# Editing a nanobody against an SRPBCC family protein

A tyrosine on one strand of the target, an SRPBCC family protein, meets all three binding loops (CDRs) of the starting nanobody, offering a ring for packing and a hydroxyl for hydrogen bonding. Every structure and effect described here is computed, not measured.

Target sequence: MPGRCGAGTLRSTQAAEGSGAMPKVEMDLETPVAPERVRAALLDFSDRRPELWPGIEPSLYHVYSVGATTAEVKEGSRMPGMSVWAVEHYDWSDPRLVTWTVRESNFCTPGSYVSAAITGRPDGGSRVHIVWNRTPTTFGGRIATFLIVASKGRPVAASFRRAMKILERAGV

Starting nanobody: EVQLVESGGGVVQPGGSLRLSCVASRITFRLPVVAWYRQTPGNQRDWLATIVEERSTIYADSVKGRFTVSRDNAKNTVYLQMNSLRPEDTALYYCRDYLWGYWGQGTLVTVSS

This is the structural model for those sequences.
């Protein structure tokens, strides 16, 4: 989920969109992984983060700061002929919610965000409610966003399930 | 600079209700992720409820079923409806924006028996 978006031009000012055509995808995902492990995976800002989230290109991954409930992290991916990246503000002040908001990016507007709300299931697994709300600023980003929206977030869900499989196999 | 302003606090009897409001000023856009917190003297702020976009809500166990968070995008306002109030709900109530990290100044709720 981290690192998925196209390339683009940024502007410093955030204003309400006159058209209101912001791309948004909401989905509910389930995993046998316990809520605390799902949360820990999202908040793992160690050098091993790209191993858990394969969409993150290691050469485009930089941790600028990690506070008590916030972090500033650069994450990116490689695409044929270009790279996409964002500087993200992570916030986990809510014990059941992790958000990451773009501060600067070459492919989407500042204020583009993702939220992950994690709740426990009676069987010990997790239900995760994802809101994916990114506004692309590039042609390639608009194509990628269209495909994500048209598929109701399937690539985002696939990336999440891949990370959960990694966690299941590690046993921790 | 964005400023959040809470209002609607006051004194109420146990079992009563209050509705708090959080208004974002000095901005031309909505704040899609907003949460309510409360704080008693000498303690950390406790998270109560979060709303993401129009209808995605999450509640702390201590207030689930009694408190409801909602929003009115036309007024750029987030609400906290508090029902069945108890003396332990007495606190200074804050709203917070998650995307940019803004806090309000707080509004006082007193539930006196």
């Amino acid at each position: 989920m981290p690192g998925r978006c196209g390339a683009g031009t940024l502007r410093s000012t955030q204003a309400a969109e006159g058209s209101g055509a912001m791309p948004k995808v909401e989905m509910d995902l389930e995993t046998p992984v316990a809520p605390e492990r799902v949360r820990a995976a999202l908040l793992d800002f160690s050098d091993r983060r790209p191993e858990l989230w394969p969409g993150i290109e290691p050469s485009l991954y930089h941790v600028y700061s990690v506070g008590a409930t916030t972090a500033e992290v650069k994450e990116g991916s490689r695409m044929p002929g270009m790279s996409v990246w964002a500087v993200e503000h992570y916030d986990w002040s809510d014990p059941r919610l992790v958000t990451w908001t773009v501060r600067e990016s070459n492919f989407c507007t500042p204020g583009s965000y993702v939220s992950a709300a994690i709740t426990g299931r009676p069987d010990g697994g997790s239900r995760v409610h994802i809101v994916w709300n990114r506004t692309p600023t590039t042609f390639g980003g608009r194509i990628a966003t269209f495909l994500i929206v048209a598929s109701k977030g399937r690539p985002v869900a696939a990336s999440f399930r891949r990370a959960m499989k990694i966690l299941e196999r590690a046993g921790v | 600079e964005v400023q959040l302003v809470e209002s609607g606090g006051g004194v109420v009897q146990p079992g009563g209700s209050l509705r708090l409001s959080c208004v974002a000023s000095r901005i031309t856009f909505r704040l899609p992720v907003v949460a309510w917190y409360r704080q008693t003297p000498g303690n950390q702020r406790d998270w109560l409820a979060t709303i993401v976009e129009e209808r995605s809500t999450i509640y702390a166990d201590s207030v689930k079923g009694r408190f409801t968070v909602s929003r009115d995008n036309a007024k750029n306002t987030v609400y906290l409806q508090m029902n069945s109030l108890r003396p332990e709900d007495t606190a200074l109530y804050y709203c917070r924006d998650y995307l940019w990290g803004y806090w309000g100044q707080g509004t006082l709720v007193t539930v006196s028996s």

Numbering runs sequentially along each chain, and that tyrosine is target Tyr113. Edits are always to the binder, and each variant is made from, and compared with, the best design so far.

## p.Ser56Tyr/p.Ile58Leu/p.Gly101Asn

Is predicted binding increased, decreased or unchanged by these edits?

Result: Greatly increased, and all three carry forward.

In CDR2, Ser56 hydrogen-bonds to target Glu26 and His129, whereas Tyr56 lies against target Ala117 and His129, plausibly covering more surface. Leu58 keeps the contact with target Leu97 but drops those with Arg96 and Ala117. CDR3 position 101 has no steady contact either way. Binder Glu53 gains packing against target Glu26 and Val131. No edit can be credited alone.

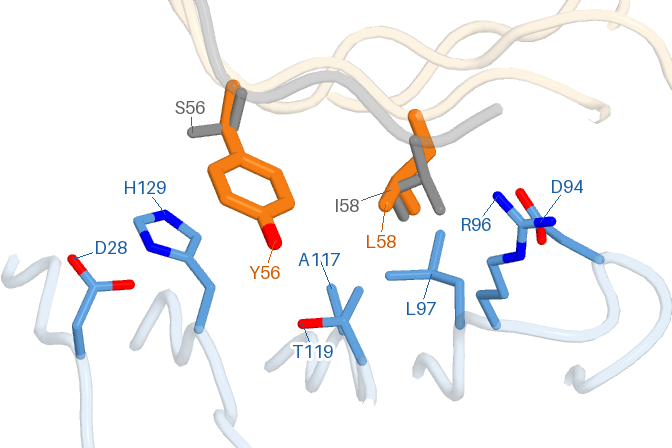
p.Ile58Leu/p.Ser56Tyr, with old side chains gray, new ones orange, and target residues including Leu97, Ala117 and His129 blue. Throughout, dashed lines are the polar contacts of just the one model drawn; the text goes by what most predictions agree on, which may be fewer bonds.

## p.Val52Ala/p.Tyr98Phe

Is this pair a good or bad idea for binding?

Result: A bad idea; predicted binding drops sharply.

Val52 in CDR2 and Tyr98 in CDR3 both touch target Leu97. Tyr98 also meets target Asp91 and Asp94, hydrogen-bonding to the latter's backbone. The variant cannot be placed reliably, so its contacts are unknown. Alanine may be too small to fill valine's space.

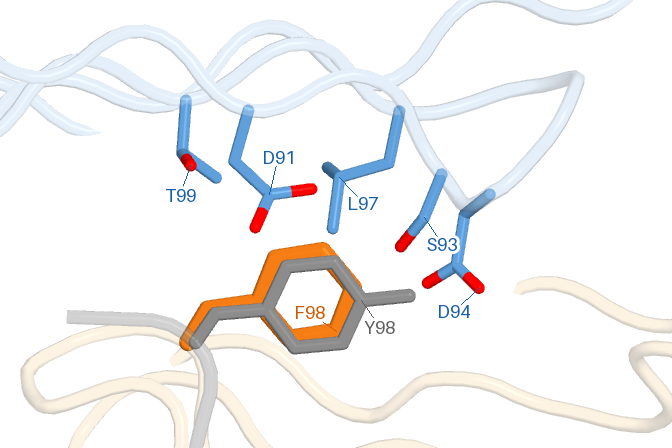
p.Tyr98Phe beside target Asp91, Asp94 and Leu97.

## p.Thr28Leu/p.Phe29Tyr/p.Trp100Thr

Would the nanobody bind better or worse after these edits?

Result: Far worse, according to the prediction.

Trp100 in CDR3 rests against target Arg103, Pro110 and Gly111, while the much smaller Thr100 holds no steady contact. In CDR1, Leu28 gains a backbone hydrogen bond to target Gly18, and Tyr29 grazes target Glu17 and Gly18 where Phe29 meets Ala15. Binder Tyr98 gains contacts, but Glu53 and Leu99 lose some. Losing tryptophan's broad ring is a likely cause, though not isolated.

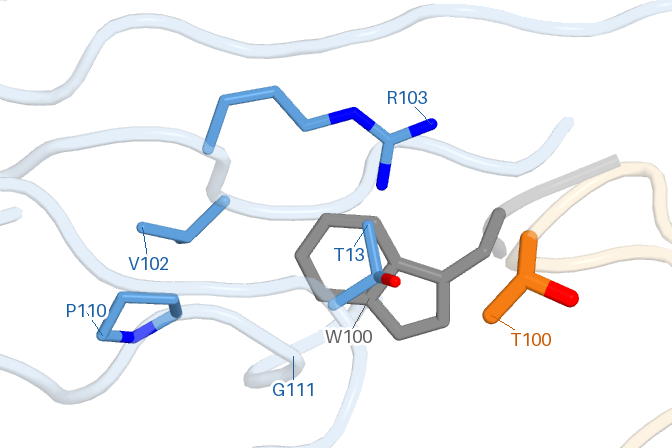
p.Trp100Thr beside target Arg103, Pro110 and Gly111.

## p.Glu53Ile/p.Glu54Arg/p.Tyr59Glu

Do these CDR2 edits reduce binding?

Result: Yes, they greatly reduce predicted binding.

Glu53 hydrogen-bonds to target Tyr113 and Asn133, which isoleucine's side chain cannot do, and this may explain the loss. Glu54 has no steady partner, and Tyr59 makes a backbone hydrogen bond to target Arg96. No dependable arrangement emerges for the variant.

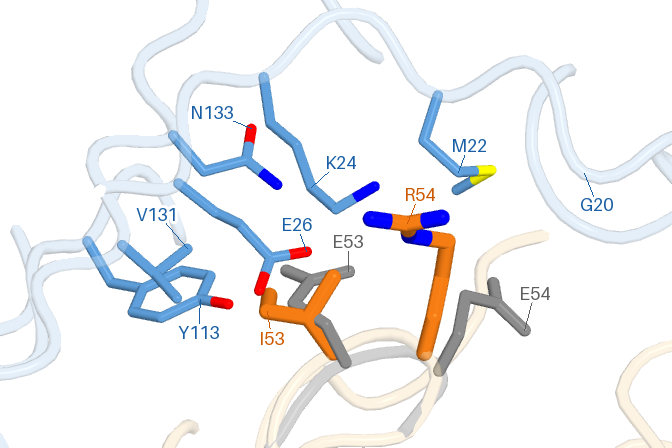
p.Glu53Ile/p.Glu54Arg laid onto the earlier design's pose, with target Lys24, Tyr113 and Asn133.

## p.Pro32Asp/p.Val52Leu/p.Leu99Tyr

What, in brief, is the consequence for binding?

Result: Much reduced binding is predicted.

Pro32 in CDR1 and Leu99 in CDR3 both lean on target Tyr113, while Val52 meets target Leu97. Added charge and bulk may disrupt this largely nonpolar fit, but the variant's placement is too uncertain to tell.

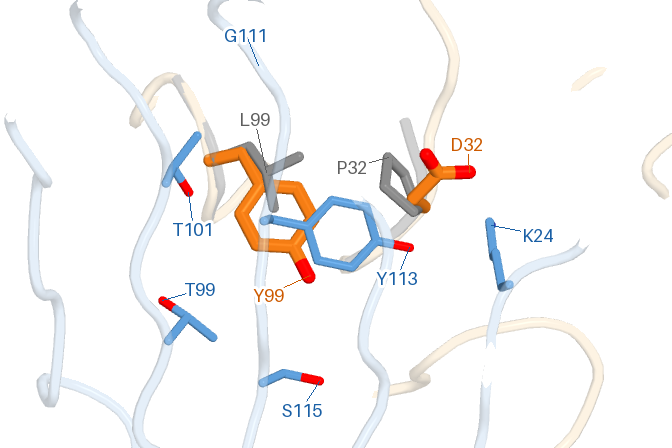
p.Leu99Tyr/p.Pro32Asp beside target Thr101 and Tyr113.

## p.Arg30Ile/p.Glu53Val

Should predicted binding be classed as increased, decreased or unchanged?

Result: Decreased, by a wide margin.

Arg30 in CDR1 has no steady contact here, so suspicion falls on position 53. Valine cannot reproduce glutamate's hydrogen bonds to target Tyr113 and Asn133. This remains an inference, since the variant has no trustworthy modelled complex.

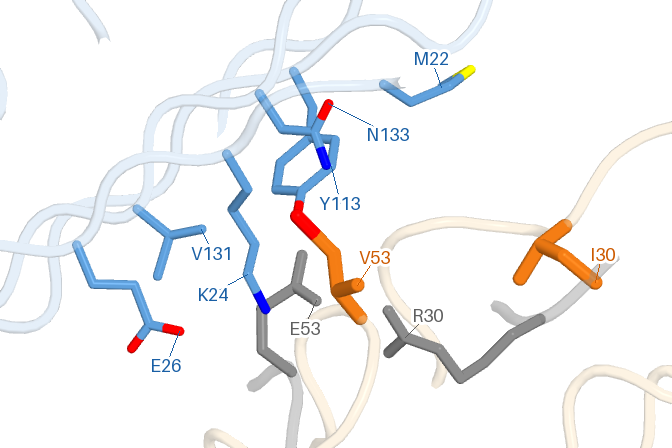
p.Glu53Val/p.Arg30Ile beside target Met22, Tyr113 and Asn133.

## p.Val52Tyr/p.Arg96Lys/p.Leu99Phe

Good idea or bad idea for binding?

Result: Bad idea; expected affinity falls steeply.

Binder Arg96 in CDR3 forms a salt bridge with target Asp91 and a hydrogen bond with Ser93. Lysine keeps the charge but has less reach, and rings at binder positions 52 and 99 might crowd target Leu97 and Tyr113. Without a reliable placement, neither explanation can be checked.

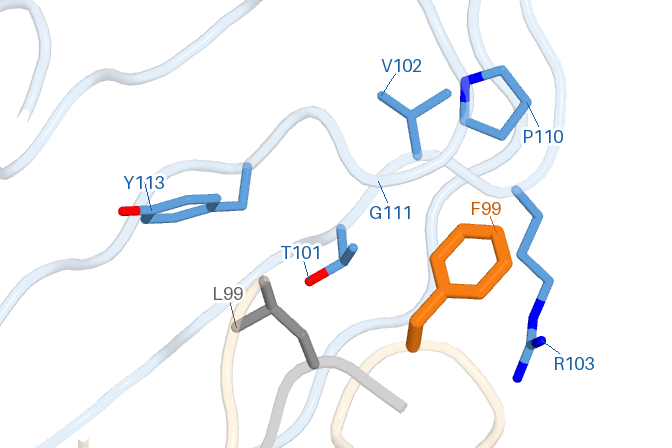
p.Leu99Phe beside target Thr101, Arg103 and Tyr113.

## p.Leu31Met/p.Tyr98Val

Would binding be better or worse with this pair?

Result: Better, as modelled, and both edits carry forward.

Position 31 in CDR1 has no steady contact before or after. Val98 only brushes target Asp91 and Thr99, giving up tyrosine's packing and its hydrogen bond to the target Asp94 backbone. Binder Glu53 also loses its packing against target Glu26. These contacts do not explain the gain, but they show that a ring at 98 is dispensable.

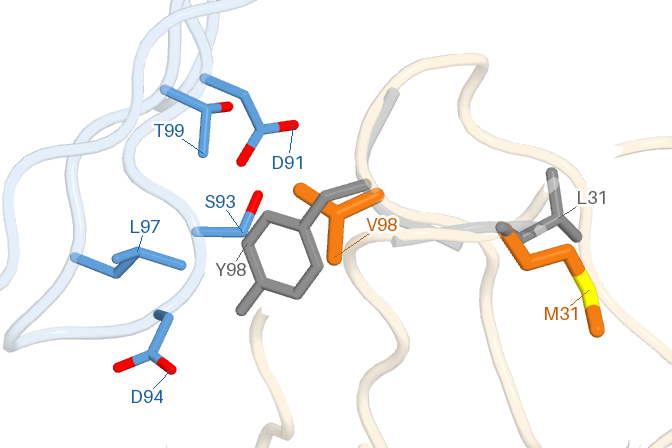
p.Tyr98Val/p.Leu31Met with target Asp91, Asp94 and Thr99.

## p.Leu58Tyr/p.Tyr59Phe/p.Arg96Asn

Does this variant reduce binding?

Result: Yes, predicted binding is far weaker.

Neutral asparagine cannot keep binder Arg96's salt bridge to target Asp91, and Tyr58 may fit target Leu97 less well than leucine. Phe59 could in principle retain the backbone hydrogen bond to target Arg96. The variant's position is unresolved, leaving these possibilities open.

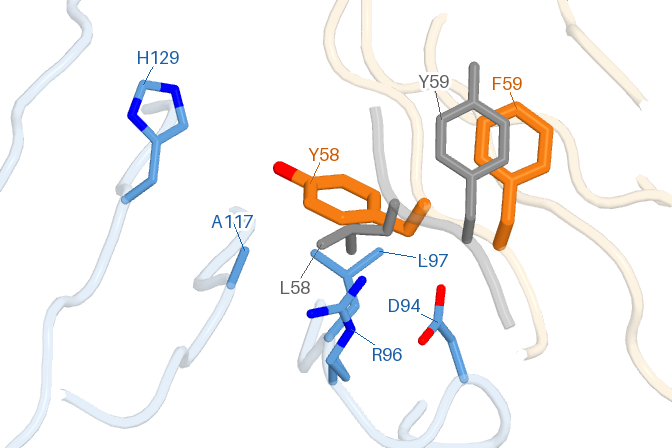
p.Leu58Tyr/p.Tyr59Phe beside target Arg96 and Leu97.

## p.Glu53Tyr/p.Leu99Thr

How would you summarise the effect on binding?

Result: Greatly reduced binding in the prediction.

In the best design so far, Glu53 forms a salt bridge with target Lys24, and both it and Leu99 engage target Tyr113. The variant sits differently: Tyr53 hydrogen-bonds to the backbone of target Leu43 and Phe45, while binder Thr99 meets target Arg37 and Asp44. These new partners apparently fail to compensate for the old ones.

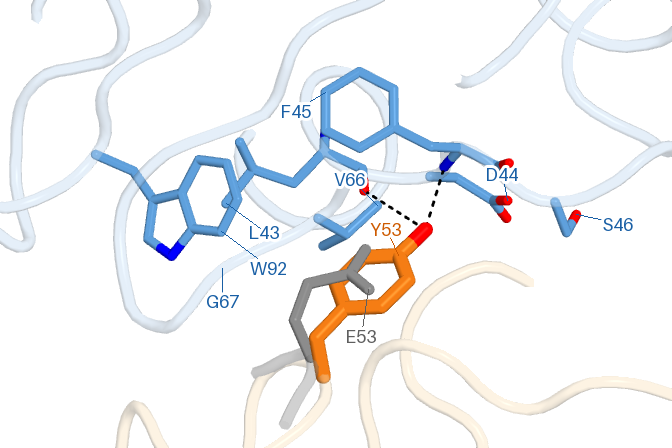
p.Glu53Tyr, with the old binder laid onto the new pose, beside target Leu43, Phe45 and Val66.

## p.Tyr56Arg/p.Val98Thr/p.Leu99Phe

Is computed binding increased, decreased or unchanged?

Result: Greatly decreased.

Arg56 keeps target His129 but loses Ala117. Phe99 keeps target Thr101, Tyr113 and the backbone bond to Arg103, but loses target Thr99. Binder Val52 and Glu53 both lose target Val131. Thinner packing across the strands may outweigh the gains, which include binder Thr98 against target Asp91 and a salt bridge from binder Asp61 to target Arg96.

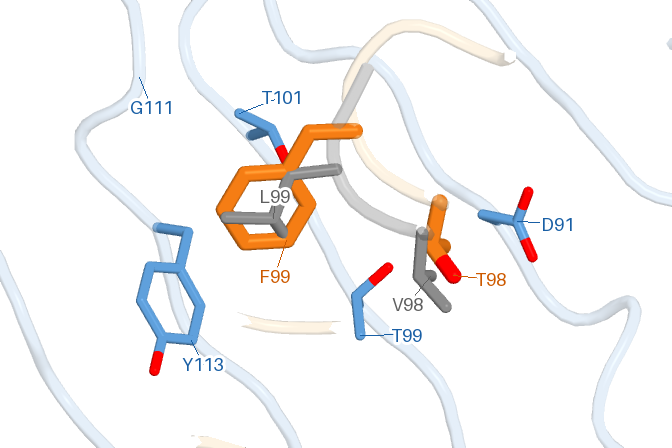
p.Leu99Phe/p.Val98Thr beside target Asp91, Thr99 and Tyr113.

## p.Tyr56His/p.Leu99Ile

Are these edits a good or bad idea for binding?

Result: A bad idea; predicted binding drops.

His56 touches target Ala117 and His129 as tyrosine does, but with a smaller ring. Ile99 trades target Thr99 for Gly111 and retains leucine's other partners. With such similar contacts, side-chain shape may be what matters, at either position.

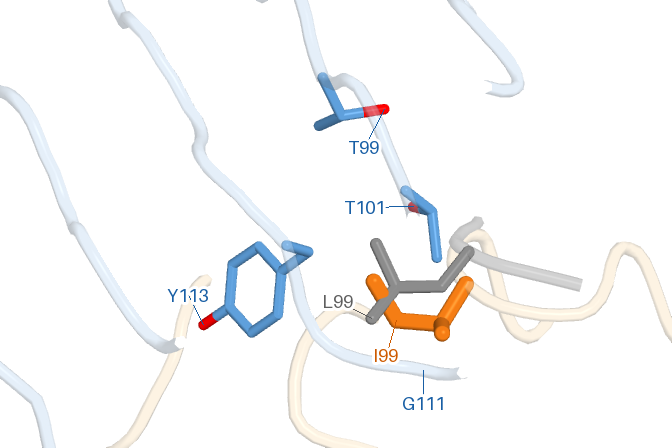
p.Leu99Ile beside target Thr99, Thr101, Gly111 and Tyr113.

## p.Val52Phe/p.Arg96Gln

Would this variant bind better or worse?

Result: It is expected to bind far worse.

Val52 nestles against target Leu97 and Val131, where phenylalanine may be too bulky. Gln96 lacks the charge for a salt bridge to target Asp91. Either edit could be responsible, as no convincing complex emerges.

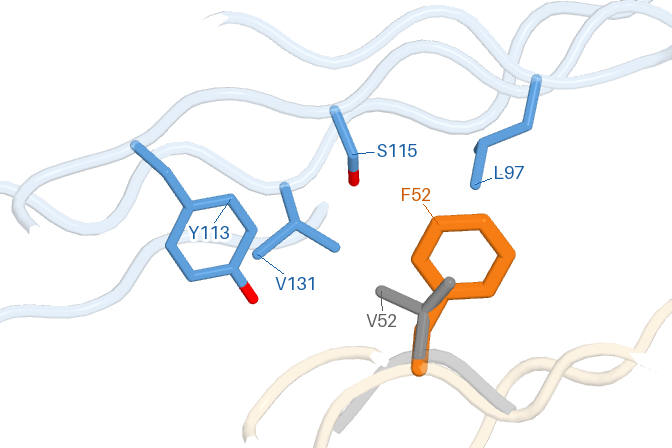
p.Val52Phe laid onto the earlier design's pose, with target Leu97 and Val131.

## p.Arg30Asn/p.Pro32Tyr/p.Arg96Tyr

Do these edits reduce binding?

Result: Yes, they reduce modelled binding.

Arg30 touches target Met22 in the best design so far, and Asn30 loses that contact. Tyr32, like proline, lies against target Tyr113. Tyr96 replaces the salt bridge to target Asp91 with a hydrogen bond, perhaps a partial substitute. Elsewhere, binder Tyr37 gains hydrogen bonds to target Ser93, while binder Glu54 loses both a salt bridge to target Lys24 and a like-charge approach to Glu26.

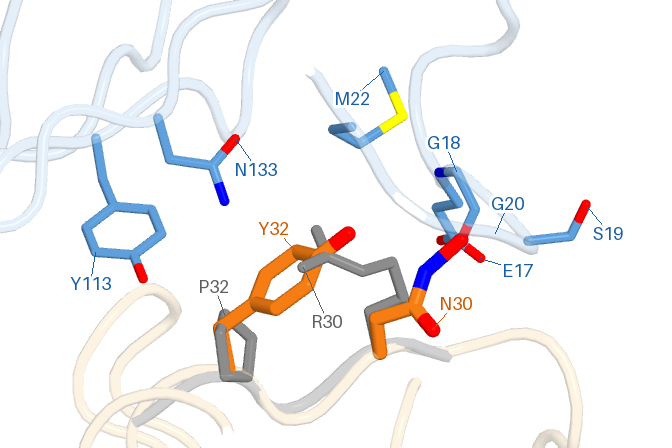
p.Arg30Asn/p.Pro32Tyr beside target Met22 and Tyr113.

## p.Arg30Gln/p.Glu54Asp/p.Arg96Gly

In short, what happens to binding?

Result: A large reduction is predicted.

Glycine removes the side chain that pairs with target Asp91, a plausible cause. Asp54 also shortens the reach toward target Lys24, and Gln30 replaces the arginine resting on target Met22. The variant cannot be positioned with confidence.

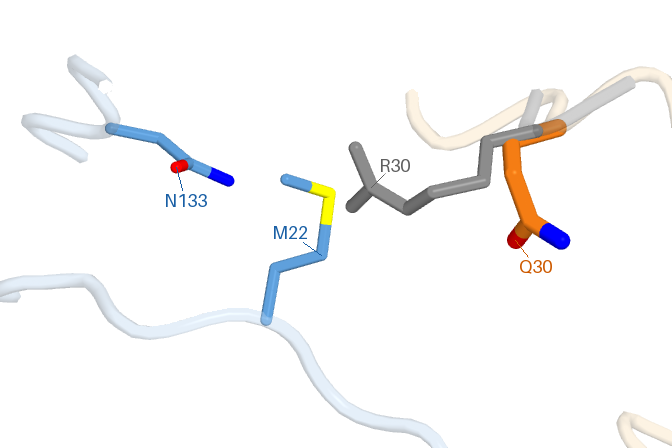
p.Arg30Gln beside target Met22 and Asn133.

## The overall best design

The best design carries p.Leu31Met/p.Ser56Tyr/p.Ile58Leu/p.Tyr98Val/p.Gly101Asn. It is predicted to bind far better than the start, with a confidently modelled interface.

Final sequence: EVQLVESGGGVVQPGGSLRLSCVASRITFRMPVVAWYRQTPGNQRDWLATIVEERYTLYADSVKGRFTVSRDNAKNTVYLQMNSLRPEDTALYYCRDVLWNYWGQGTLVTVSS

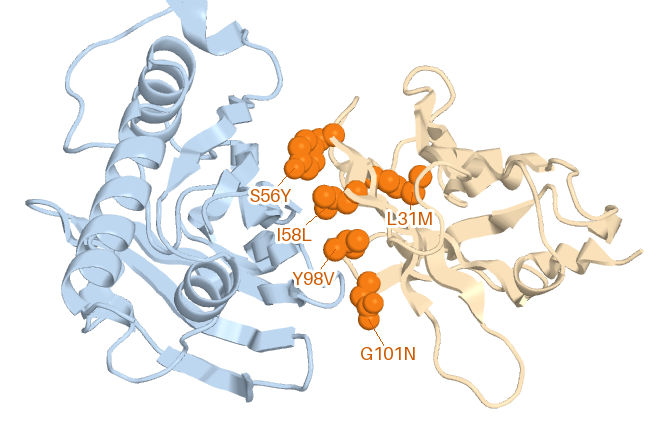
The whole final complex, with the target pale blue, the binder pale orange and side chains that differ from the start as orange spheres.

## What this target wants from a binder

Every variant combines edits, so preferences at single positions are inferences.

The predictions favor a close fit across the target's strands: binder Val52 against target Leu97 and Val131, binder Leu58 against target Leu97, and binder Pro32, Val33 and Leu99 around target Tyr113. Large aromatic side chains appear to suit binder position 56, against target Ala117 and His129, and position 100, against target Arg103, Pro110 and Gly111.

They also favor two charged anchors: binder Glu53 for target Lys24, Tyr113 and Asn133, and binder Arg96 for target Asp91. Binder Trp47 and Thr50 hydrogen-bond to target Asp94 but are never varied. Position 98 does well with a small valine.

The predictions argue against neutralising binder Glu53, replacing binder Arg96 even with lysine, resizing Val52, reshaping Leu99 or shrinking Trp100.